Nanobody design against an HTH LytTR-type domain-containing protein from a Flavobacteriales bacterium

Target sequence: MMVLRAPLVLRTAHGPQLFDARTLLRFDAEDKYARATTTDGRRIVVLHPLSDLEERLCCGERIGDLLFARTHRSCIVALHHVSGMDKLRNLVFDEHPAAPLSKRAWQELADLLGSLRHRRP

Starting nanobody, numbered sequentially along the chain: QVQLVESGGGLVQAGGTLKLSCAASGSTSGIYAMAWYRQAPGKQRELVASIYILGLTKYADSVKGRFTISKDNAENTLYLRMNSLKPEDTAVYYCKAESVLRGRFYDYWGQGTQVTVSS

Predicted starting complex, target first:
């Protein structure tokens, strides 16, 4: 039996679906909605624009040990899954394509990501 | 370990303006959210305004349009500009920081600054 530690309901084309927010890697803009990418590589269109997802995930009461941020006009990223930042100022994930980061956000996120990552030497 | 020091409180007449400051020091690189709370005598502490990483803000309905939260990232200082003050705004105002360090999450509070609005 799988225990969901961070339940989050998102609407999909097949109705509401329950996700474990710990498994959500990023959301990318797709027309008027967004595409969620999971840590195991599934890509699911959710019937929520990024602005609604930003309000639900990026402010207010924090979901457990999870931090989401609108890192680019077209992308919300789960910062707790970011493994680094590359020389082109993209956010790097293990075994997934890099996510864009606005030039303006670079400095603020670099410091924060360091604080999130120091759990492993 | 984050230390927060508020300043800028005081006595002001109704309709007046005050600007509160909260200087953050210590391990500030992990701060991802800061907020102002207030507590009037006999009441529970309530959120006034918050600011999140990359500049997203929220306000309590009772202060929308009158108060503005902002942060100077270079100085690690949180501000609250309070316009059109009312006697109901009288309270001790507290600065809060939410931080992550080595993957663990911490809340830090300042000691508060008194704001008194006379009629």

All structures and binding outcomes here are computed, and none has been checked by experiment.

1. The first variant changes Ala33 to Arg, Ile53 to Val and Leu101 to Phe, and predicted binding is about the same. In CDR1, Arg33 just reaches the target's Cys59 and Gly60, where Ala had no steady contact. The shorter Val53 in CDR2 keeps the target's Leu109 and Leu112 but gives up Glu108. Position 101 in CDR3 only grazes the target either way. The starting sequence remains the working design.

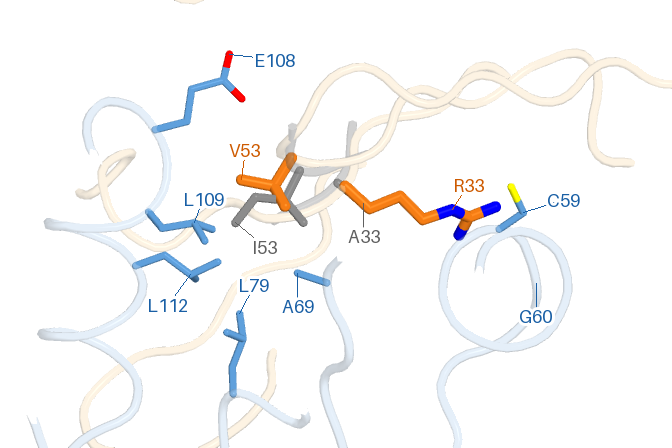
Ile53 to Val and Ala33 to Arg near target Cys59, Gly60, Glu108, Leu109 and Leu112, with old side chains gray, new ones orange and target residues blue. In every panel, a dashed line is a polar contact in that particular model; some don't hold up in repeat predictions, and the text doesn't count them.

2. With Ser29 to Leu, Leu56 to Asp and Leu101 to Phe, the nanobody is far less likely to bind, by the model. No reliable pose emerges. In the working design, Ser29 sits against the target's Asp111, and Leu56 against its Glu54, Cys58 and Cys59. Leucine may be too bulky at 29, and Asp56 would bring a negative charge toward Glu54. None of the changes is kept.

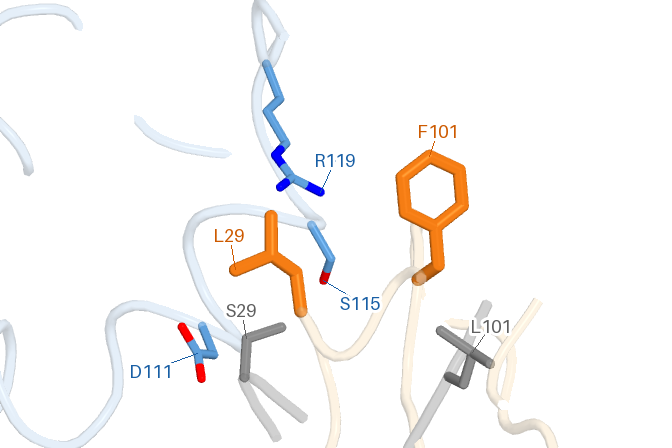
Ser29 to Leu and Leu101 to Phe, with target Asp111, Ser115 and Arg119.

3. Gly30 to Leu and Tyr52 to Ile give a variant predicted to bind far more weakly, and it is dropped. The model cannot place it with confidence. Tyr52 had rested on the target's Cys59 and hydrogen-bonded to the backbone of Gly60, a bond an isoleucine side chain cannot make. Leu30 could also crowd the target helix at Leu112 and Ser115, which glycine just brushes.

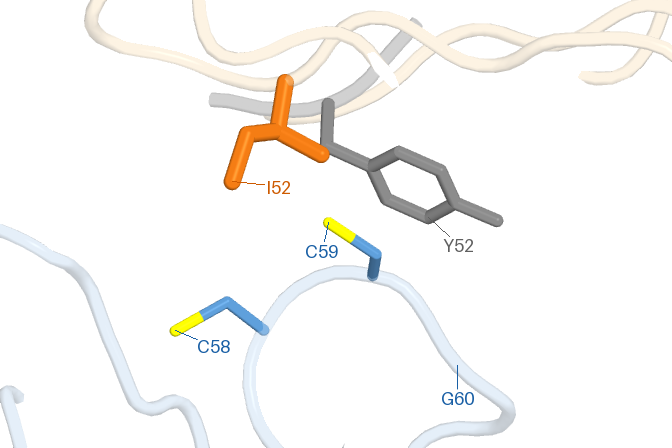
Tyr52 to Ile beside target Cys58, Cys59 and Gly60.

4. Changing Leu54 to Phe and Phe105 to Asn weakens predicted binding. Phe54 keeps the target's Ala105 and Leu109 and reaches the strand from Ala69 to Thr71, but loses leucine's packing and backbone hydrogen bond with Glu108. In CDR3, the old Phe105 covered the target's Arg62, Asp65 and Leu67. Asn105 stays on Arg62 and adds hydrogen bonds to that loop, yet leaves Leu67. New salt bridges elsewhere apparently fail to compensate, and the working design stands.

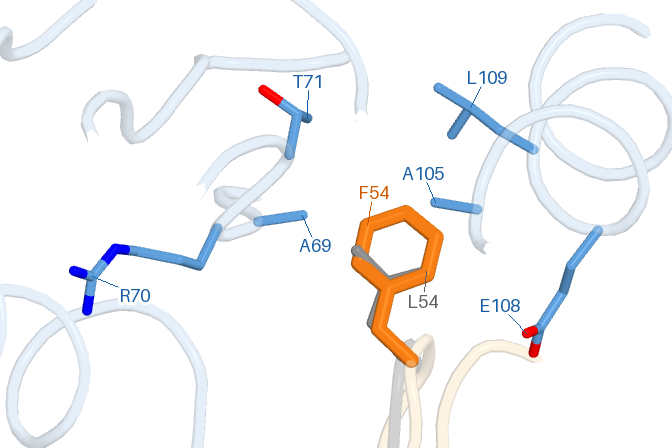
Leu54 to Phe among target Ala69, Arg70, Thr71, Ala105, Glu108 and Leu109.

5. Ser29 to Leu, Tyr52 to Ser and Leu101 to Asn make binding much less likely, by the model. There is no dependable pose to inspect. Serine is probably too short to replace the Tyr52 ring against the target's Cys59, but Leu29 also appeared in variant 2 and is just as suspect. The variant is set aside.

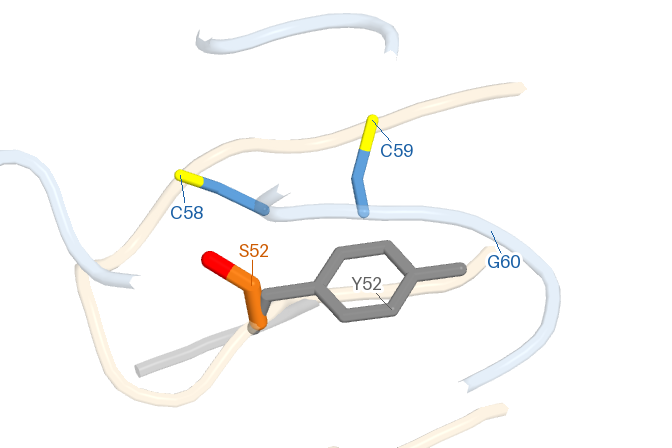
Tyr52 to Ser near target Cys58, Cys59 and Gly60, with the variant laid onto the working design's pose.

6. The variant with Tyr52 to Met and Leu54 to Ile is predicted to bind more weakly. Its placement is uncertain, so any explanation is tentative. Methionine offers length without tyrosine's ring or hydroxyl, while isoleucine branches close to the backbone where Leu54 had hydrogen-bonded to the target's Glu108. Neither change carries forward.

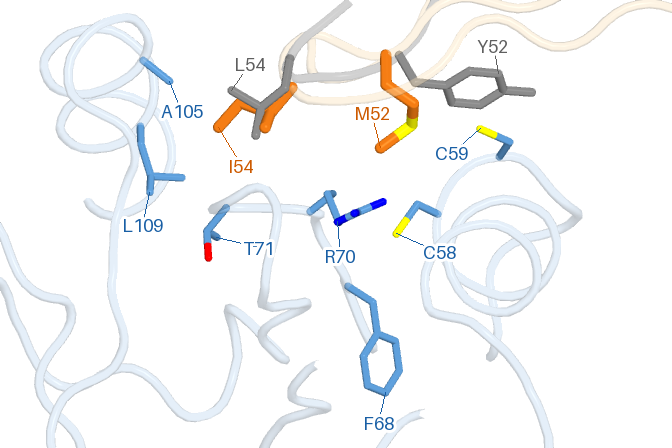
Leu54 to Ile and Tyr52 to Met, with target Cys58, Cys59, Phe68, Ala105 and Leu109.

7. Leu56 to Met and Gly103 to Tyr leave the predicted chance of binding essentially unchanged. Met56 still lies on the target's Glu54 and Cys59, exchanging Cys58 for Glu55. Tyr103 packs against the target's Leu116 and Arg117, and its backbone hydrogen bond moves from Ser115 to Leu116. There seems to be room for a ring here, but the pair brings no net gain and is not adopted.

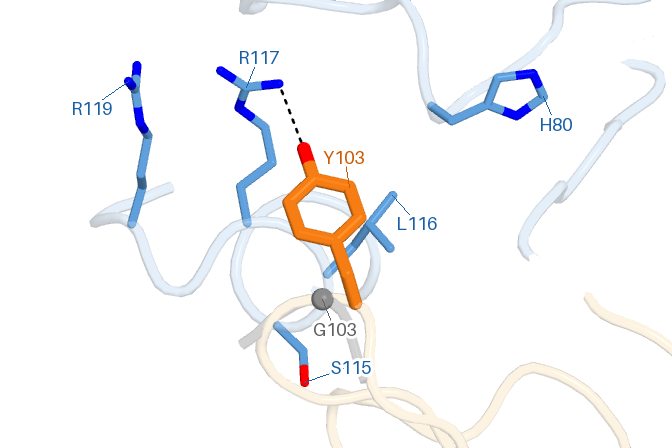
Gly103 to Tyr beside target Ser115, Leu116 and Arg117.

8. After Ile53 to Leu, Leu56 to Glu and Arg102 to Gln, the nanobody is less likely to bind, by the model. Glu56 sits close to the target's Glu54, so repulsion is a plausible cause, as it was for Asp56. Leu53 also loses contact with the target's Glu108. Gln102 preserves the backbone hydrogen bond to Ser115 and adds one to His118. The starting sequence stays in place.

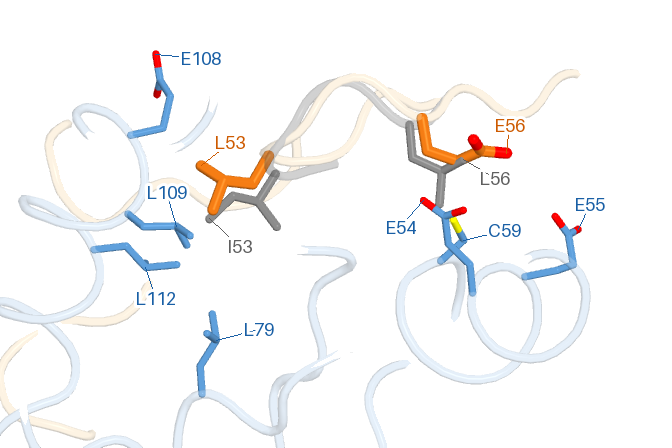
Ile53 to Leu and Leu56 to Glu, with target Glu54, Cys59, Glu108, Leu109 and Leu112.

9. Ala33 to Arg, Leu56 to Pro and Arg102 to Lys yield a variant predicted to bind more tightly. Where Ala33 had no steady partner, Arg33 hydrogen-bonds to the backbone of the target's Gly60. The binder's Tyr52 shifts from Cys59 and Gly60 to pack against Cys58 and bond to the Phe68 backbone. Pro56 retains the target's Glu54 and Cys59 and may stiffen CDR2, while Lys102 keeps the backbone bond to Ser115. Arg33 and a similar Tyr52 shift appeared in variant 1 without a gain, so credit goes to the combination. This becomes the working design.

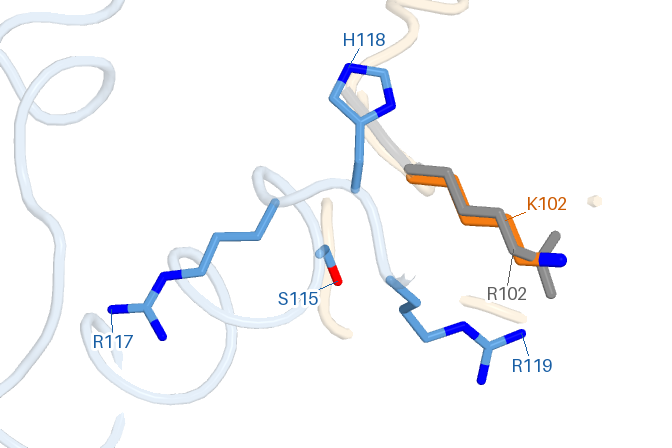
Arg102 to Lys near target Ser115, Arg117, His118 and Arg119.

10. With Pro56 to Val and Thr57 to Arg, predicted binding becomes far weaker. Val56 touches the same target residues as proline, Glu54 and Cys59. Thr57 had only skimmed Cys59, and Arg57 finds no steady partner. These contacts do not explain so large a drop, though altered CDR2 shape or flexibility might. Pro56 and Thr57 stay.

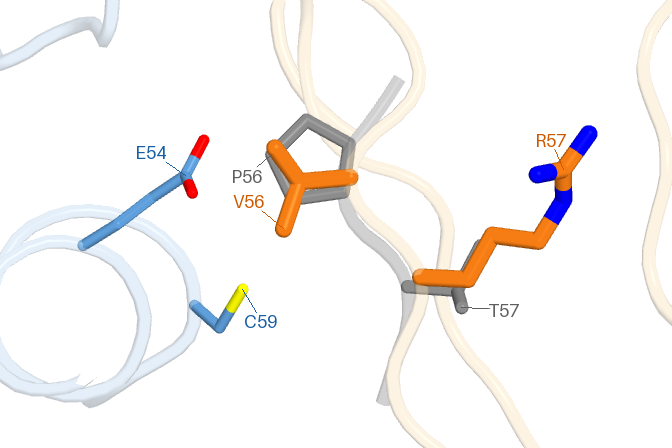
Pro56 to Val and Thr57 to Arg beside target Glu54 and Cys59.

11. Lys102 to Ser and Phe105 to Ser lower the modelled likelihood of binding. Ser105 hydrogen-bonds to the target's Asp65 but no longer covers Leu67. The binder's residues 102 and 103 both lose their backbone bonds to Ser115, suggesting that CDR3 has slipped along the helix end. The binder's Glu98 and Asp107 gain salt bridges to Arg62, evidently too little to make up for it. Both changes are discarded.

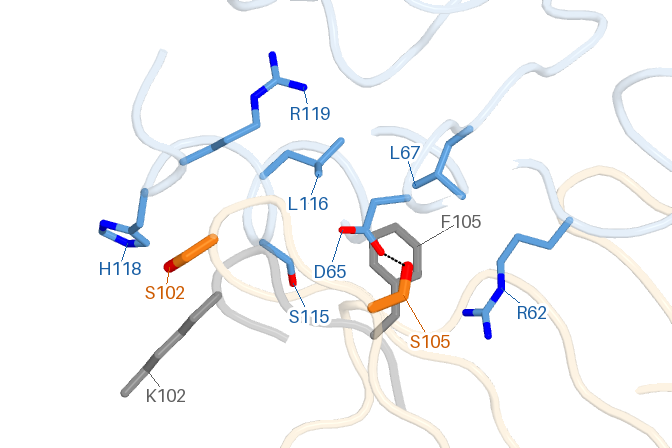
Phe105 to Ser and Lys102 to Ser, with target Arg62, Asp65, Leu67, Ser115 and His118.

12. A variant carrying Ser29 to Leu, Ile53 to Asn and Pro56 to Tyr is far less likely to bind, by the model. Like the earlier Leu29 variants, it has no trustworthy pose. Leucine would remove the side-chain hydrogen bond Ser29 can now make to the target's Ser115, Asn53 would put a polar amide against Leu112, and Tyr56 would add bulk near Glu54 and Cys59. Any could contribute, and none is kept.

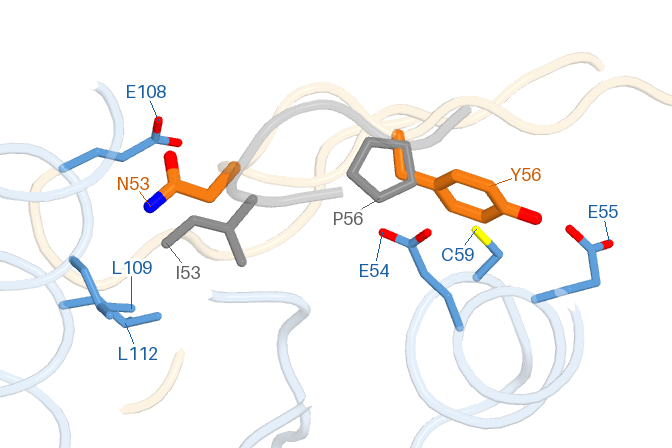
Ile53 to Asn and Pro56 to Tyr near target Glu54, Cys59, Glu108 and Leu112, with the variant laid onto the working design's pose.

13. Ile53 to Leu together with Pro56 to Ile is predicted to bind more weakly. Leu53 holds the target's Leu112 but lets go of Glu108, as in variant 8. Ile56 matches proline's contacts with the target's Glu54 and Cys59. Both replacements are hydrophobic, so shape is a likelier issue than polarity. The working design is unchanged.

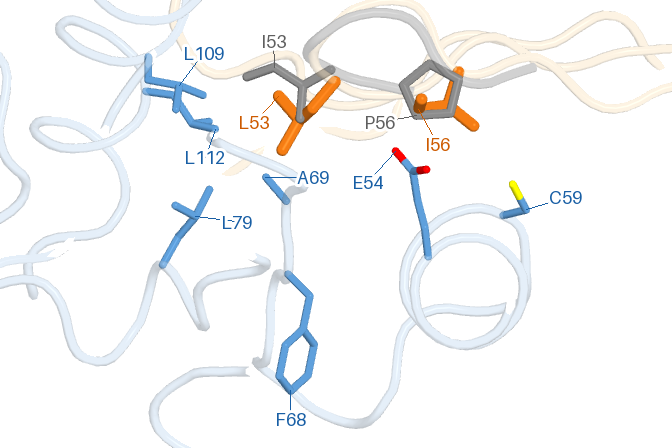
Ile53 to Leu and Pro56 to Ile, with target Glu54, Cys59, Leu109 and Leu112.

14. When Val100 changes to Leu and Phe105 to Gln, binding is less likely, by the model. Gln105 hydrogen-bonds to the target's Arg62 but gives up Asp65 and Leu67. The longer Leu100 picks up Leu67 and keeps Leu116, at the expense of Ser115. The binder's Gly103 also loses its backbone bond to Ser115, and Tyr52 its bond to Phe68. Covering Leu67 from another position does not rescue this variant, which is dropped.

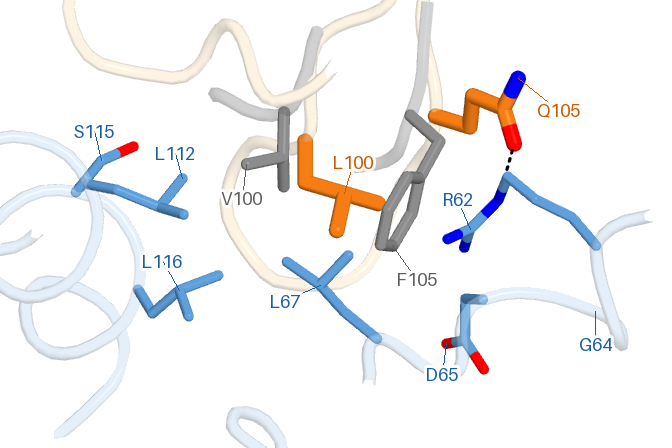
Val100 to Leu and Phe105 to Gln among target Arg62, Asp65, Leu67, Ser115 and Leu116.

15. Pairing Ile53 to Val with Phe105 to Gln gives much weaker predicted binding. Val53 keeps isoleucine's contacts with the target's Glu108 and Leu112, which points suspicion at position 105. Gln105 hydrogen-bonds to the target's Arg62 and Asp65 but misses Leu67, and the binder's Tyr32 stops packing against Arg62. Salt bridges from Glu98 and Asp107 to Arg62 again appear in a losing variant. Neither change is retained.

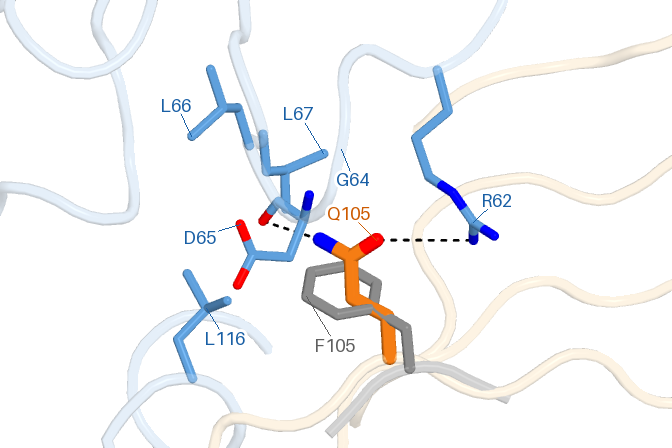
Phe105 to Gln near target Arg62, Gly64, Asp65 and Leu67.

16. Arg33 to Ser, Lys102 to Ser and Phe105 to Gln produce a nanobody expected to bind more weakly. Ser33 is too short to keep arginine's bond to the target's Gly60, and the binder's Tyr52 drifts back toward Cys59, losing its Phe68 bond. Gln105 packs only against Arg62. Ser102 maintains the backbone bond to Ser115 this time, so that bond does not require a long side chain. Variant 9 remains the working design.

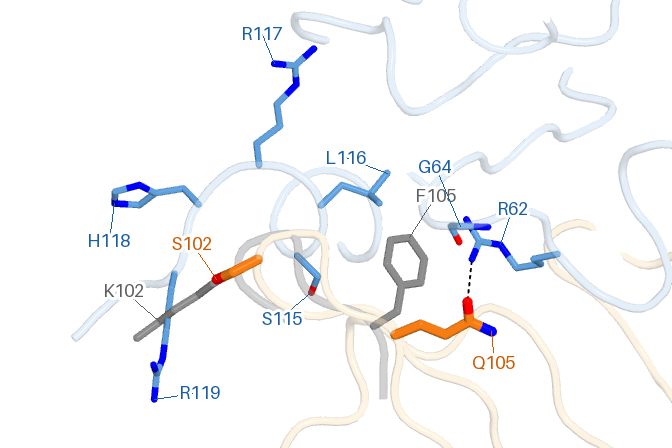
Lys102 to Ser and Phe105 to Gln, with target Arg62, Ser115, Leu116 and His118.

17. With Leu101 to Gln and Phe105 to Ile, the model rates binding as less likely. Position 101 makes only glancing contact with the target's Ser115 before and after. Ile105 packs against Arg62 and Asp65 yet falls short of Leu67, and the binder's Tyr32 loses both its packing and hydrogen bond with Arg62. Hydrophobicity alone seems insufficient at 105, where the reach of a flat ring may matter. The variant is not taken forward.

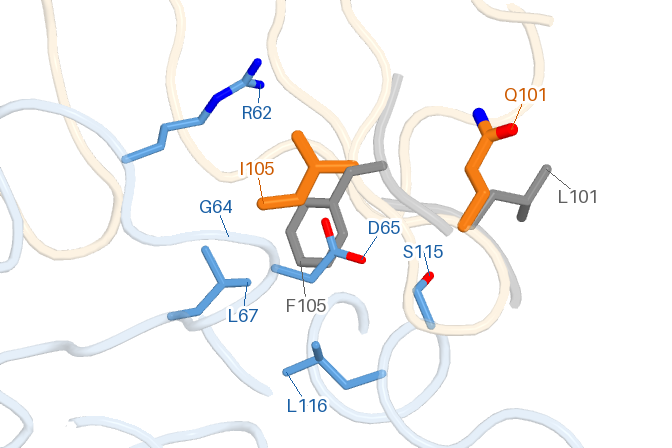
Phe105 to Ile and Leu101 to Gln near target Arg62, Asp65, Leu67 and Ser115.

18. Gly30 to Ser, Tyr52 to Val and Leu54 to Ile are together predicted to weaken binding. Val52 touches the target's Cys59 but loses tyrosine's packing on Cys58 and its bond to the Phe68 backbone. Ile54 keeps Ala105 and Glu108 and adds Leu109, though without the backbone bond to Glu108. Ser30 loses glycine's light touch on the target helix. The lost CDR2 hydrogen bonds are a reasonable explanation, and the working design holds.

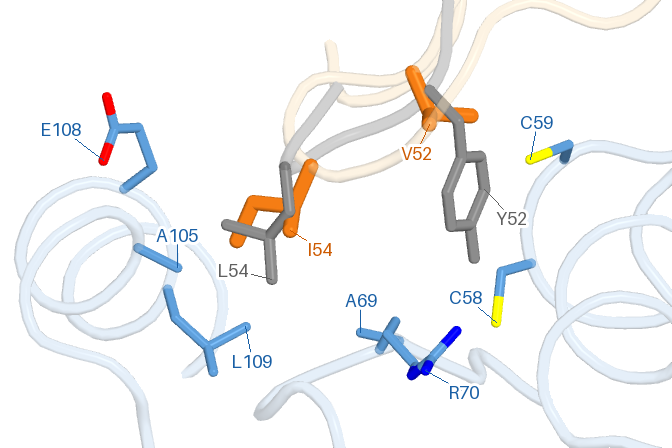
Leu54 to Ile and Tyr52 to Val, with target Cys58, Cys59, Ala105, Glu108 and Leu109.

19. With Ser29 to Gly and Ile53 to Val, the nanobody is predicted to bind more tightly. Gly29 trades serine's contacts with the target's Asp111 and Ser115 for a backbone-to-backbone hydrogen bond with Leu112. Having no side chain may let CDR1 settle closer to the helix, which fits the poor showing of every Leu29 variant. Val53 keeps the target's Glu108 and Leu112, while the binder's Pro56 loses Cys59 and Gly103 loses a backbone bond to Leu116. Neither change was tried alone, and both enter the working design.

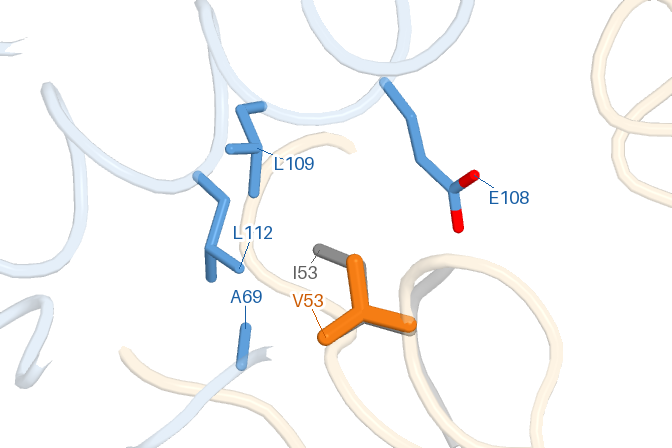
Ile53 to Val among target Ala69, Glu108, Leu109 and Leu112.

Variant 19 is the best design overall. It carries Gly29, Arg33, Val53, Pro56 and Lys102, has a confidently modelled interface, and is far more likely to bind than the starting nanobody, by the model.

Final sequence: QVQLVESGGGLVQAGGTLKLSCAASGSTGGIYRMAWYRQAPGKQRELVASIYVLGPTKYADSVKGRFTISKDNAENTLYLRMNSLKPEDTAVYYCKAESVLKGRFYDYWGQGTQVTVSS

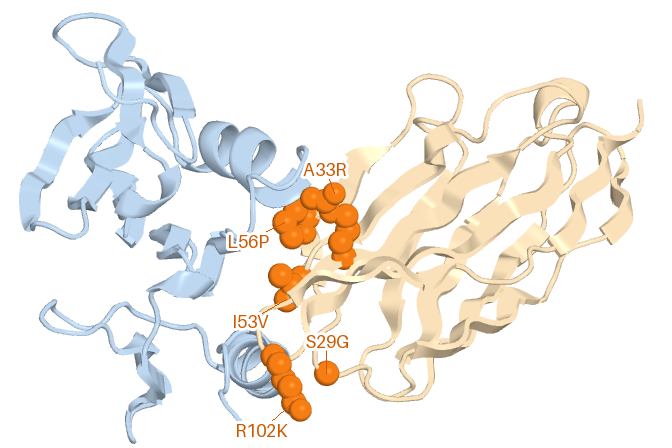
The whole final complex, with the target pale blue, the nanobody pale orange and side chains that differ from the start as orange spheres.

Since every variant combined changes, this target's preferences are inferred from patterns. Along the target helix from Ala105 to Leu116, the predictions favor close backbone contact and modest hydrophobic side chains. That means Gly29 bonding to Leu112, Val53 against Glu108 and Leu112, Leu54 against Ala105, Glu108 and Leu109, and Val100 against Ser115 and Leu116. Binder residues 102 and 103 hold Ser115 through their backbones, while 101 hardly takes part.

Elsewhere the predictions favor aromatic rings. The binder's Tyr32 and Phe105 cover the target's Arg62 and Leu67, and Tyr52 packs against Cys58 and Phe68 while bonding to the Phe68 backbone. Nearby, Arg33 reaches the backbone of the target's Cys58 and Gly60, and a compact, uncharged Pro56 sits against Glu54.

They argue against leucine at binder position 29, an acid at 56, and replacing Tyr52, Leu54 or Phe105 with any of the residues tried. In particular, extra hydrogen bonds and salt bridges around the target's Arg62 never offset the loss of the Phe105 ring in these predictions.